The target is the RNA polymerase sigma-24 subunit (ECF subfamily) from Bacteroidales, or possibly one domain of it.

Target sequence: MQDTERSELYLISHGNEMAFDGFMERYSAKIFYHIFGILGDYELSEELSSDVFLEVWQHRKELPKIGNILGWINTIAFNKAVSALRKKRKKQNISLEEVPDFYFPELKSPIDGIISEEECRKLNKAIDALPPRCKHIFFLAKIEEMSYDEISQLLQISKATVNYHISFALSVLREKLRKAM

Starting minibinder sequence: NAEELKEFIKELKKELKEFRKEFEEEFRKSKDREDRRKLIKNFYKYYYFAKIALIILELKLEIYEEQ

Every structure and outcome here is a computed prediction, plausible but untested by experiment.

## Position 8

The starting design is the first reference, and its Phe8 rests against Ile111 in a target loop. What happens with Phe8Gln?

The design comes out ahead in the prediction and becomes the reference. Gln8 makes no steady contact, but the binder's Phe49 now reaches target Ile111, and its Ala53 meets target Ile115. Removing the ring may let the loop settle against the binder's second helix.

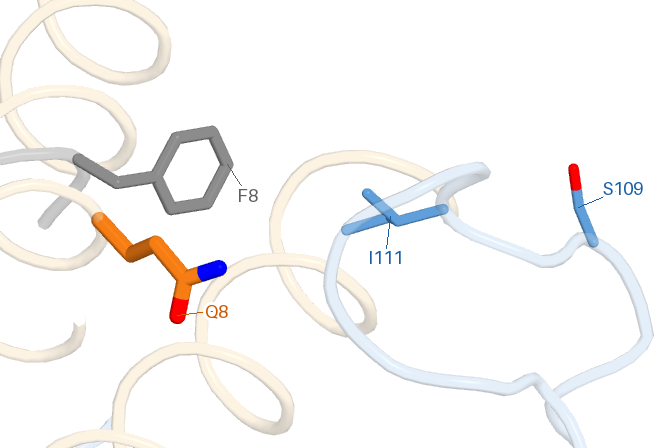
Phe8Gln near target Ser109 and Ile111, with the old side chain in gray, the new one in orange and target residues in blue. Each close-up shows one of several predicted models, with close polar atoms joined by dashes; only those that persist from model to model count as bonds in the text.

## Positions 53 and 59

Binder Ala53 touches target Ile111 and Ile115, while Leu59 lies against target Leu173, Arg174 and Leu177. How do Ala53Thr and Leu59Ser fare together?

They come out far behind in the prediction. Thr53 keeps the same partners, but Ser59 only grazes the target. The likelier culprit is serine, which is too small and polar to cover a leucine-rich patch.

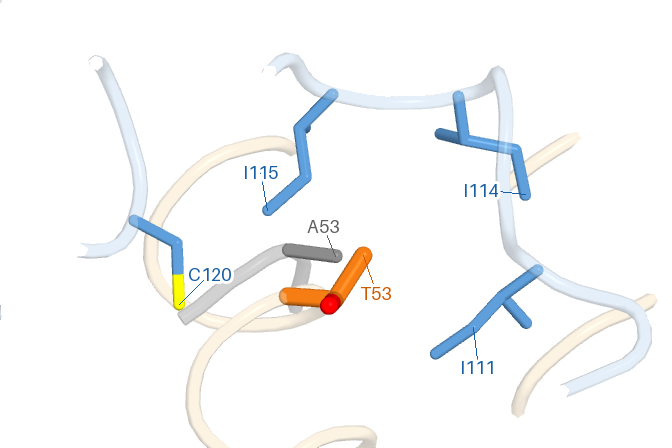
Ala53Thr beside target Ile111, Ile114, Ile115 and Cys120.

## Positions 24, 27 and 62

Binder Glu24 touches target Ala29 and pairs with Lys30, Phe27 covers target Ala29 and Phe32, and Glu62 pairs with target Arg174. What comes of Glu24Lys, Phe27Ser and Glu62Ala?

The prediction puts this design behind. Lys24 and Ala62 hardly reach the target, and Ser27 has no steady partner. Lost charge pairing and lost aromatic packing could both contribute.

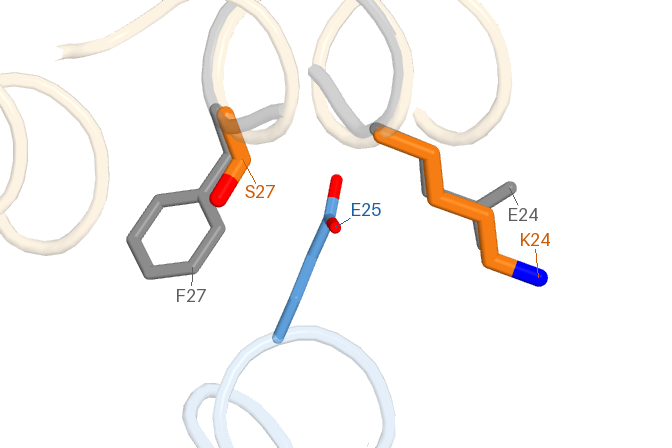
Glu24Lys and Phe27Ser near target Glu25, with the old binder laid onto the new pose.

## Positions 47 and 51

Binder Tyr47 leans on target Tyr33, and Lys51 touches target Ile143 and forms a salt bridge with Glu145. Do Tyr47Asn and Lys51Phe help?

No, the design falls behind in the prediction. Asn47 hydrogen-bonds to target Tyr33, and Phe51 meets target Phe138, Lys142 and Ile143. Neither engages target Glu145, so these contacts may not repay the lost salt bridge.

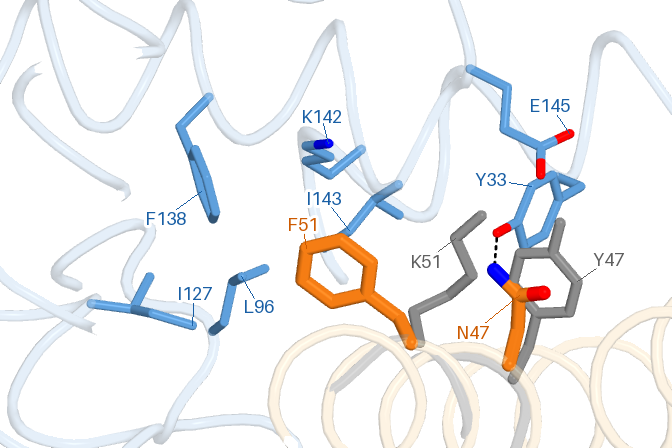
Lys51Phe and Tyr47Asn among target Tyr33, Phe138, Lys142, Ile143 and Glu145.

## Positions 33, 41 and 57

Binder Arg33 pairs with target Glu46, Lys41 brushes target Phe36, and Leu57 sits against target Ile114 and Ile115. Where do Arg33Gln, Lys41Met and Leu57Arg leave the design?

It ends up behind in the prediction. Met41 gains packing on target Phe36, and Arg57 bonds to the backbone of target Ile114. However, Gln33 gives up the salt bridge and Arg57 leaves target Ile115, losses that probably outweigh the gains.

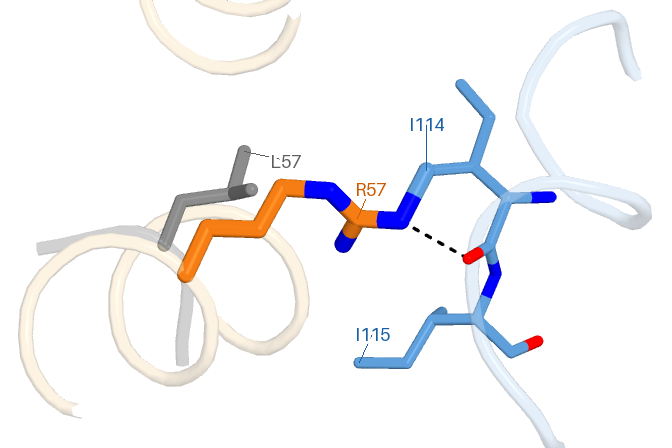
Leu57Arg next to target Ile114 and Ile115.

## Positions 47, 51 and 56

Binder Tyr47 still touches target Tyr33, and Lys51 target Ile143 and Glu145. Ile56 nestles among target Ile115, Glu119, Cys120, Leu123 and Leu177. What do Tyr47Arg, Lys51Met and Ile56Leu do?

Together they come out ahead in the prediction, giving a new reference. Arg47 forms salt bridges with target Glu144 and Glu145 and a hydrogen bond to the backbone of Ile143. Met51 retains the lysine's packing, and Leu56 keeps most of the isoleucine's partners. Moving the positive charge to 47 plausibly suits this acidic patch, though no mutation can be credited alone.

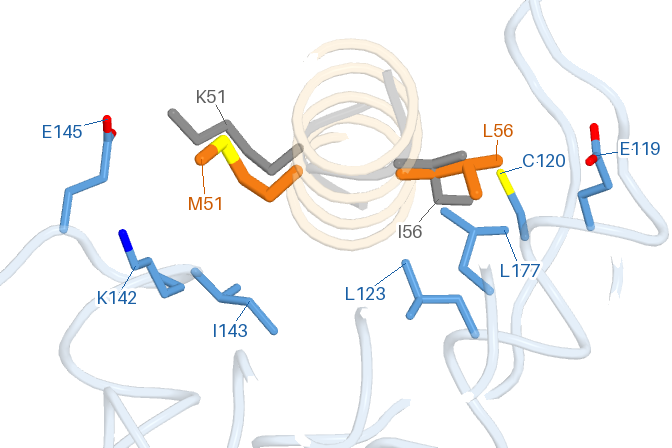
Ile56Leu and Lys51Met with target Glu119, Cys120, Leu123, Ile143, Glu145 and Leu177.

## Positions 12 and 22

Binder Leu12 touches target Ile111, whereas Glu22 has no steady partner. Do the conservative mutations Leu12Val and Glu22Asp matter?

They do: the design moves ahead in the prediction and takes over as the reference. Val12 touches both Ile111 and Ile114 of the target, while Asp22 stays out of contact. The shorter valine may fit the loop better, but an indirect effect of Asp22 remains possible.

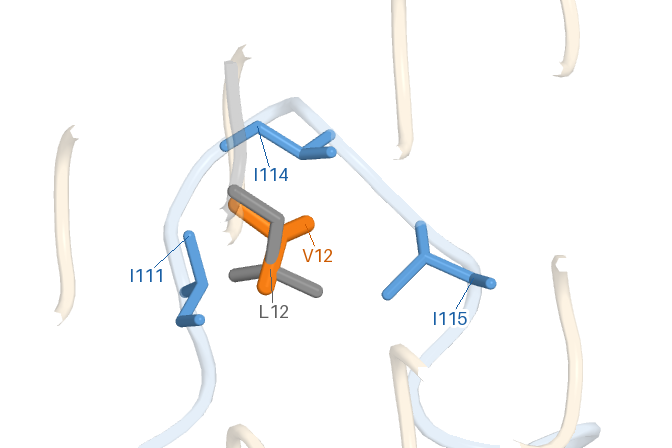
Leu12Val against target Ile111, Ile114 and Ile115.

## Positions 41, 50 and 63

Binder Lys41 has no steady contact, Ala50 grazes target Ile111, and Ile63 lies on target Arg174, Leu177, Arg178 and Met181. How does a design with Lys41Met, Ala50Ile and Ile63Val compare?

In the prediction it comes out behind. Met41 reaches target Phe36, but Ile50 finds no partner and Val63 loses target Leu177. The hydrogen bond that binder Gln8 makes in the reference, to the backbone of target Ile114, also disappears. The extra bulk at 50 may disturb that loop.

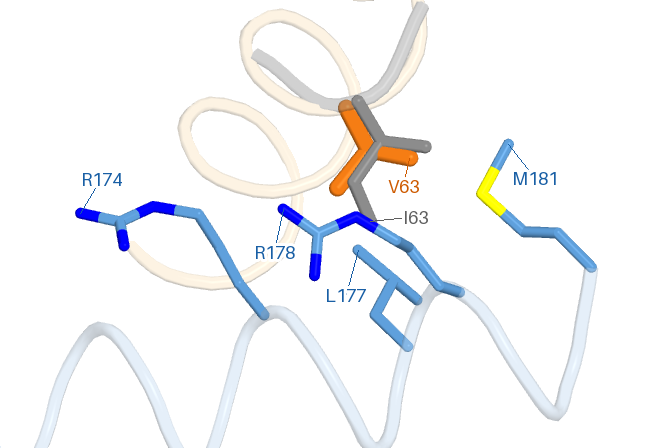
Ile63Val facing target Arg174, Leu177, Arg178 and Met181.

## Positions 43 and 52

Binder Phe43 rests on target Tyr33, and Ile52 on target Cys120. What follows from Phe43Val and Ile52Ala?

The design drops far behind in the prediction. Val43 still touches target Tyr33, but Ala52 scarcely reaches target Cys120 and Leu123, and binder Tyr48 loses target Leu107. Shrinking both side chains probably leaves the middle of the interface underfilled.

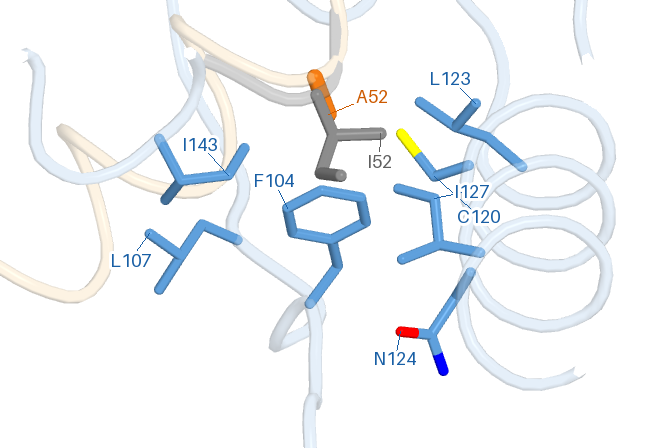
Ile52Ala amid target Phe104, Leu107, Cys120, Leu123 and Ile143.

## Positions 43 and 49

Binder Phe43 contacts target Tyr33, and Phe49 is surrounded by target Leu107, Ser109, Pro110, Ile111 and Cys120. How do Phe43Leu and Phe49Leu perform?

The prediction places them behind. Leu43 keeps its partner, while Leu49 picks up target Phe102 but lets go of Leu107, Ile111 and Cys120. The broad ring at 49 seems better at spanning the target's loop and neighboring helix.

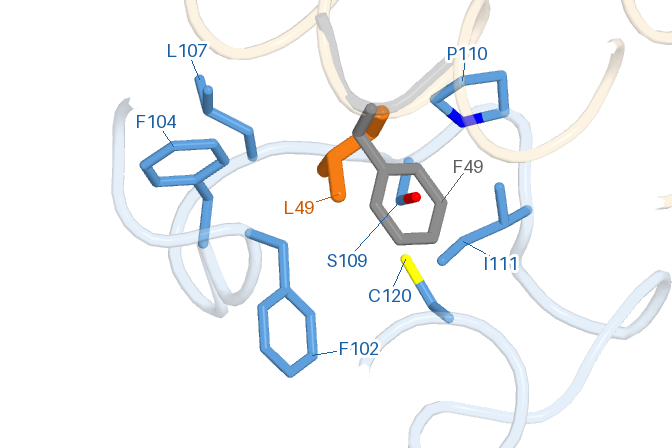
Phe49Leu within reach of target Phe102, Leu107, Ser109, Pro110, Ile111 and Cys120.

## Position 52

Binder Ile52 sits against target Cys120. What does Ile52His do on its own?

It comes out behind in the prediction. His52 leaves target Cys120, packs against Leu123, Asn124 and Ile143, and hydrogen-bonds to Asn124, while binder Tyr48 loses its packing there. Burying a polar ring in this largely hydrophobic site may cost more than the new bond returns.

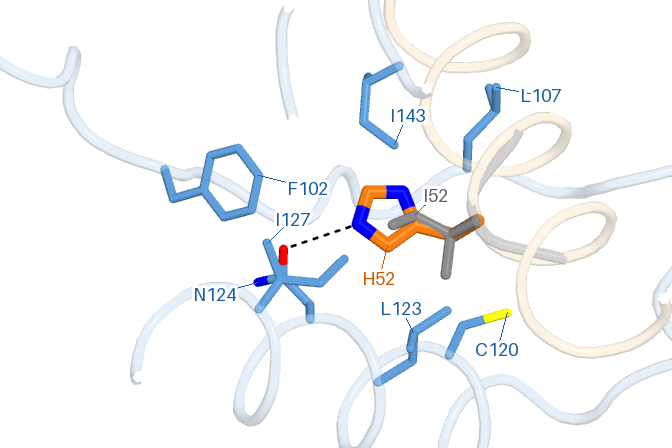
Ile52His among target Cys120, Leu123, Asn124, Ile127 and Ile143.

## Position 24

Binder Glu24 touches target Ala29 and makes a salt bridge with Lys30. What is the effect of Glu24Arg?

This design lands behind in the prediction. Arg24 has no steady contact, the pose shifts, and binder Phe27 comes off target Ala29 and Phe32. The acid facing target Lys30 probably helps hold this end of the binder in place.

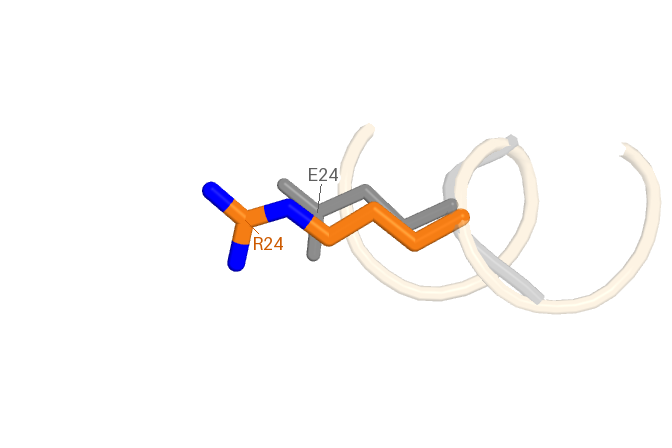
Glu24Arg, with the old binder laid onto the new pose and no target residue close enough to draw.

## Positions 36, 37 and 51

Binder Arg36 and Arg37 both lie on target Tyr42, and Arg37 also pairs with target Glu43. Met51 touches target Ile143 and Glu145. How do Arg36Glu, Arg37Lys and Met51Tyr turn out?

The combination is behind in the prediction. Lys37 preserves the salt bridge, and Glu36 bonds to target Tyr42 but sits near the like-charged Glu46. Tyr51 bonds to target Glu145, which loses its bridge to binder Arg47. Both the repulsion and the lost pairing are plausible costs.

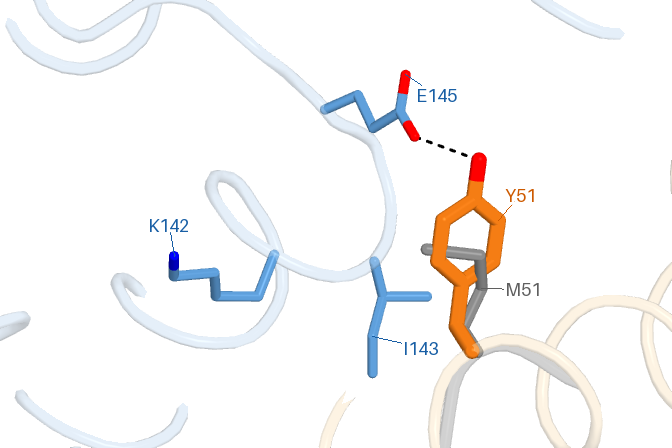
Met51Tyr beside target Lys142, Ile143 and Glu145.

## Positions 27, 33 and 52

Binder Phe27 covers target Ala29 and Phe32, Arg33 touches target Tyr42 and pairs with Glu46, and Ile52 meets target Cys120. What about Phe27Gln, Arg33Lys and Ile52Val?

Here the prediction leaves the design behind. Val52 contacts target Phe104, Cys120 and Leu123, but Gln27 and Lys33 abandon their old partners, and binder Glu24 loses target Lys30. Loosening at that end of the interface is the likelier cause.

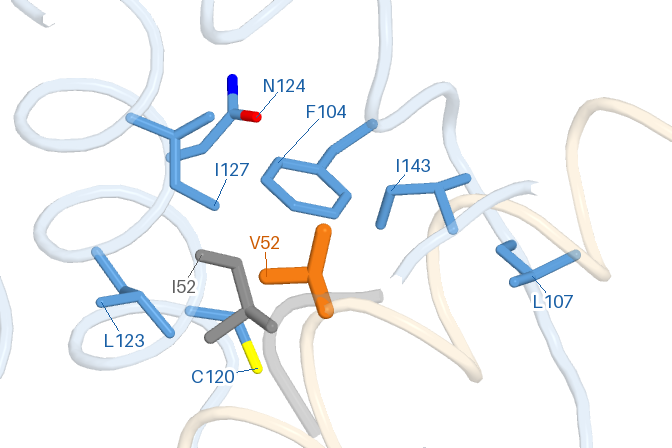
Ile52Val with target Phe104, Leu107, Cys120, Leu123 and Asn124.

## Positions 24, 37 and 48

Binder Glu24 pairs with target Lys30, and Arg37 with target Glu43. Tyr48 lies among target Phe104, Pro105, Leu107, Asn124, Phe139 and Ile143, hydrogen-bonding to Asn124. What results from Glu24Trp, Arg37His and Tyr48Phe?

The design comes out behind in the prediction. Trp24 and His37 make neither salt bridge. Phe48 keeps only target Asn124 and Phe139 as neighbors and has no hydroxyl for the hydrogen bond. Any of these losses could be responsible.

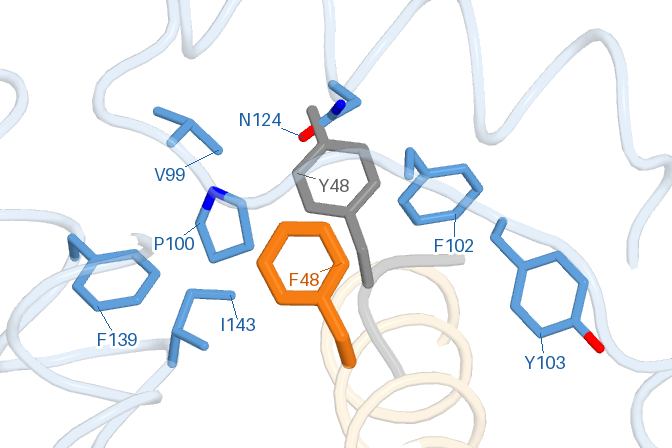
Tyr48Phe near target Phe102, Tyr103, Asn124, Phe139 and Ile143.

## Positions 40, 45 and 48

Binder Ile40 rests on target Phe32, Tyr33 and Phe36, Lys45 touches target Pro105, and Tyr48 fills its pocket at target Asn124. How does the interface take Ile40Ala, Lys45Pro and Tyr48Leu?

The prediction puts it far behind. Ala40 still meets aromatic residues, but Pro45 and Leu48 make only glancing contacts. Proline lacks the backbone hydrogen that a helix relies on, so distortion of the binder may compound the loss of the tyrosine.

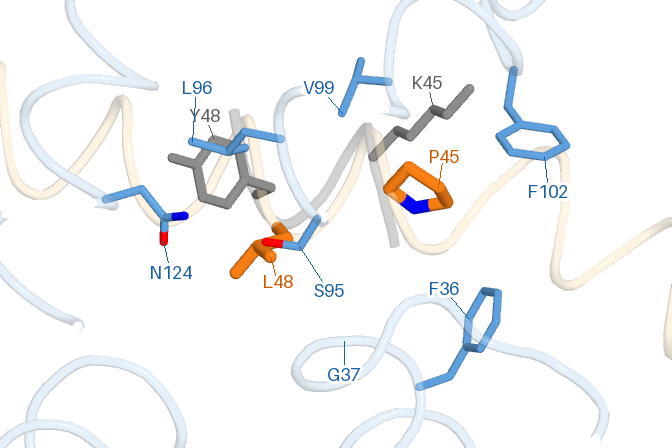
Tyr48Leu and Lys45Pro near target Phe36, Gly37, Leu96, Phe102 and Asn124.

## Position 37

Binder Arg37 lies along target Tyr42 and pairs with Glu43. What does Arg37Val change?

It sets the design behind in the prediction. Val37 keeps the packing but cannot form the salt bridge, and binder Arg33 takes up target Glu43 without making good the loss. A long, positive side chain seems preferable here, and valine is also less suited to a helix.

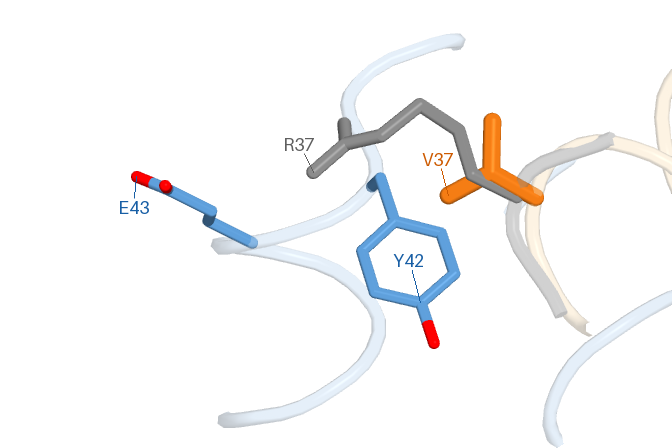
Arg37Val facing target Tyr42 and Glu43.

## Positions 40 and 52

Binder Ile40 contacts target Phe32, Tyr33 and Phe36, and Ile52 contacts target Cys120. How do Ile40Ala and Ile52His behave together?

The pair comes out behind in the prediction. Ala40 trades target Tyr33 for Tyr42, which binder Arg33 and Arg36 stop touching. His52 bonds to target Asn124 and this time keeps Cys120. Since histidine also trails alone, burying its polar ring may again be a cost.

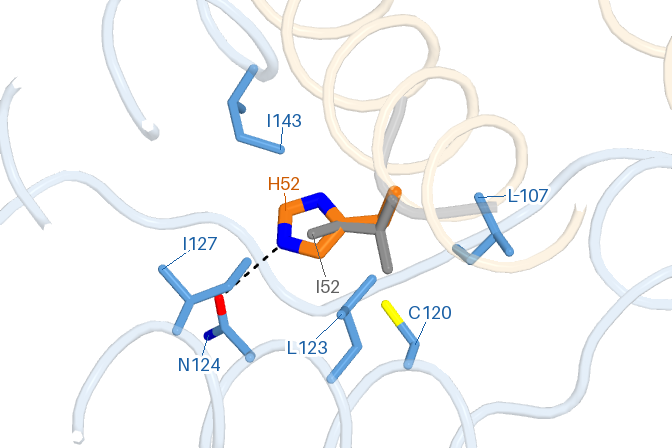
Ile52His beside target Leu107, Cys120, Leu123, Asn124 and Ile143.

## What the target wants

The best design overall carries Phe8Gln, Leu12Val, Glu22Asp, Tyr47Arg, Lys51Met and Ile56Leu. It comes out far ahead of the start in the prediction, with a confidently modelled interface.

Its sequence: NAEELKEQIKEVKKELKEFRKDFEEEFRKSKDREDRRKLIKNFYKYRYFAMIALILLELKLEIYEEQ

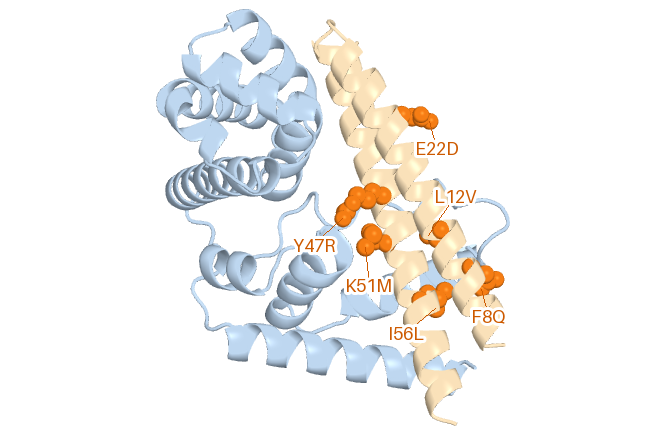
The whole final complex, with the target in pale blue, the binder in pale orange and the side chains that differ from the start as orange spheres.

The predictions favor a well-filled hydrophobic center on the binder's second helix. Tyr48 occupies the pocket at target Asn124, Phe49 spans the loop from target Leu107 to Ile111, and Ile52 meets target Cys120. Leu56, Leu59 and Ile63 continue this strip along target Leu123, Leu173 and Leu177. Binder Phe27, Ile40 and Phe43 cover the aromatic patch at target Phe32, Tyr33 and Phe36. Near target Ile111 and Ile114, the favored design has the smaller Gln8 and Val12.

Around this center, the predictions favor complementary charges. The binder presents arginines at 33, 37 and 47 to target Glu46, Glu43 and Glu145, with a flexible methionine nearby at 51, and glutamates at 24 and 62 to target Lys30 and Arg174. The evidence is most direct for Gln8, Glu24, Arg37 and Ile52, since only those positions are changed singly.

The predictions argue against shrinking the central side chains, burying polar groups at 52 or 59, removing or reversing paired charges, and placing proline within the helix. A new hydrogen bond often fails to repay the packing or salt bridge it displaces.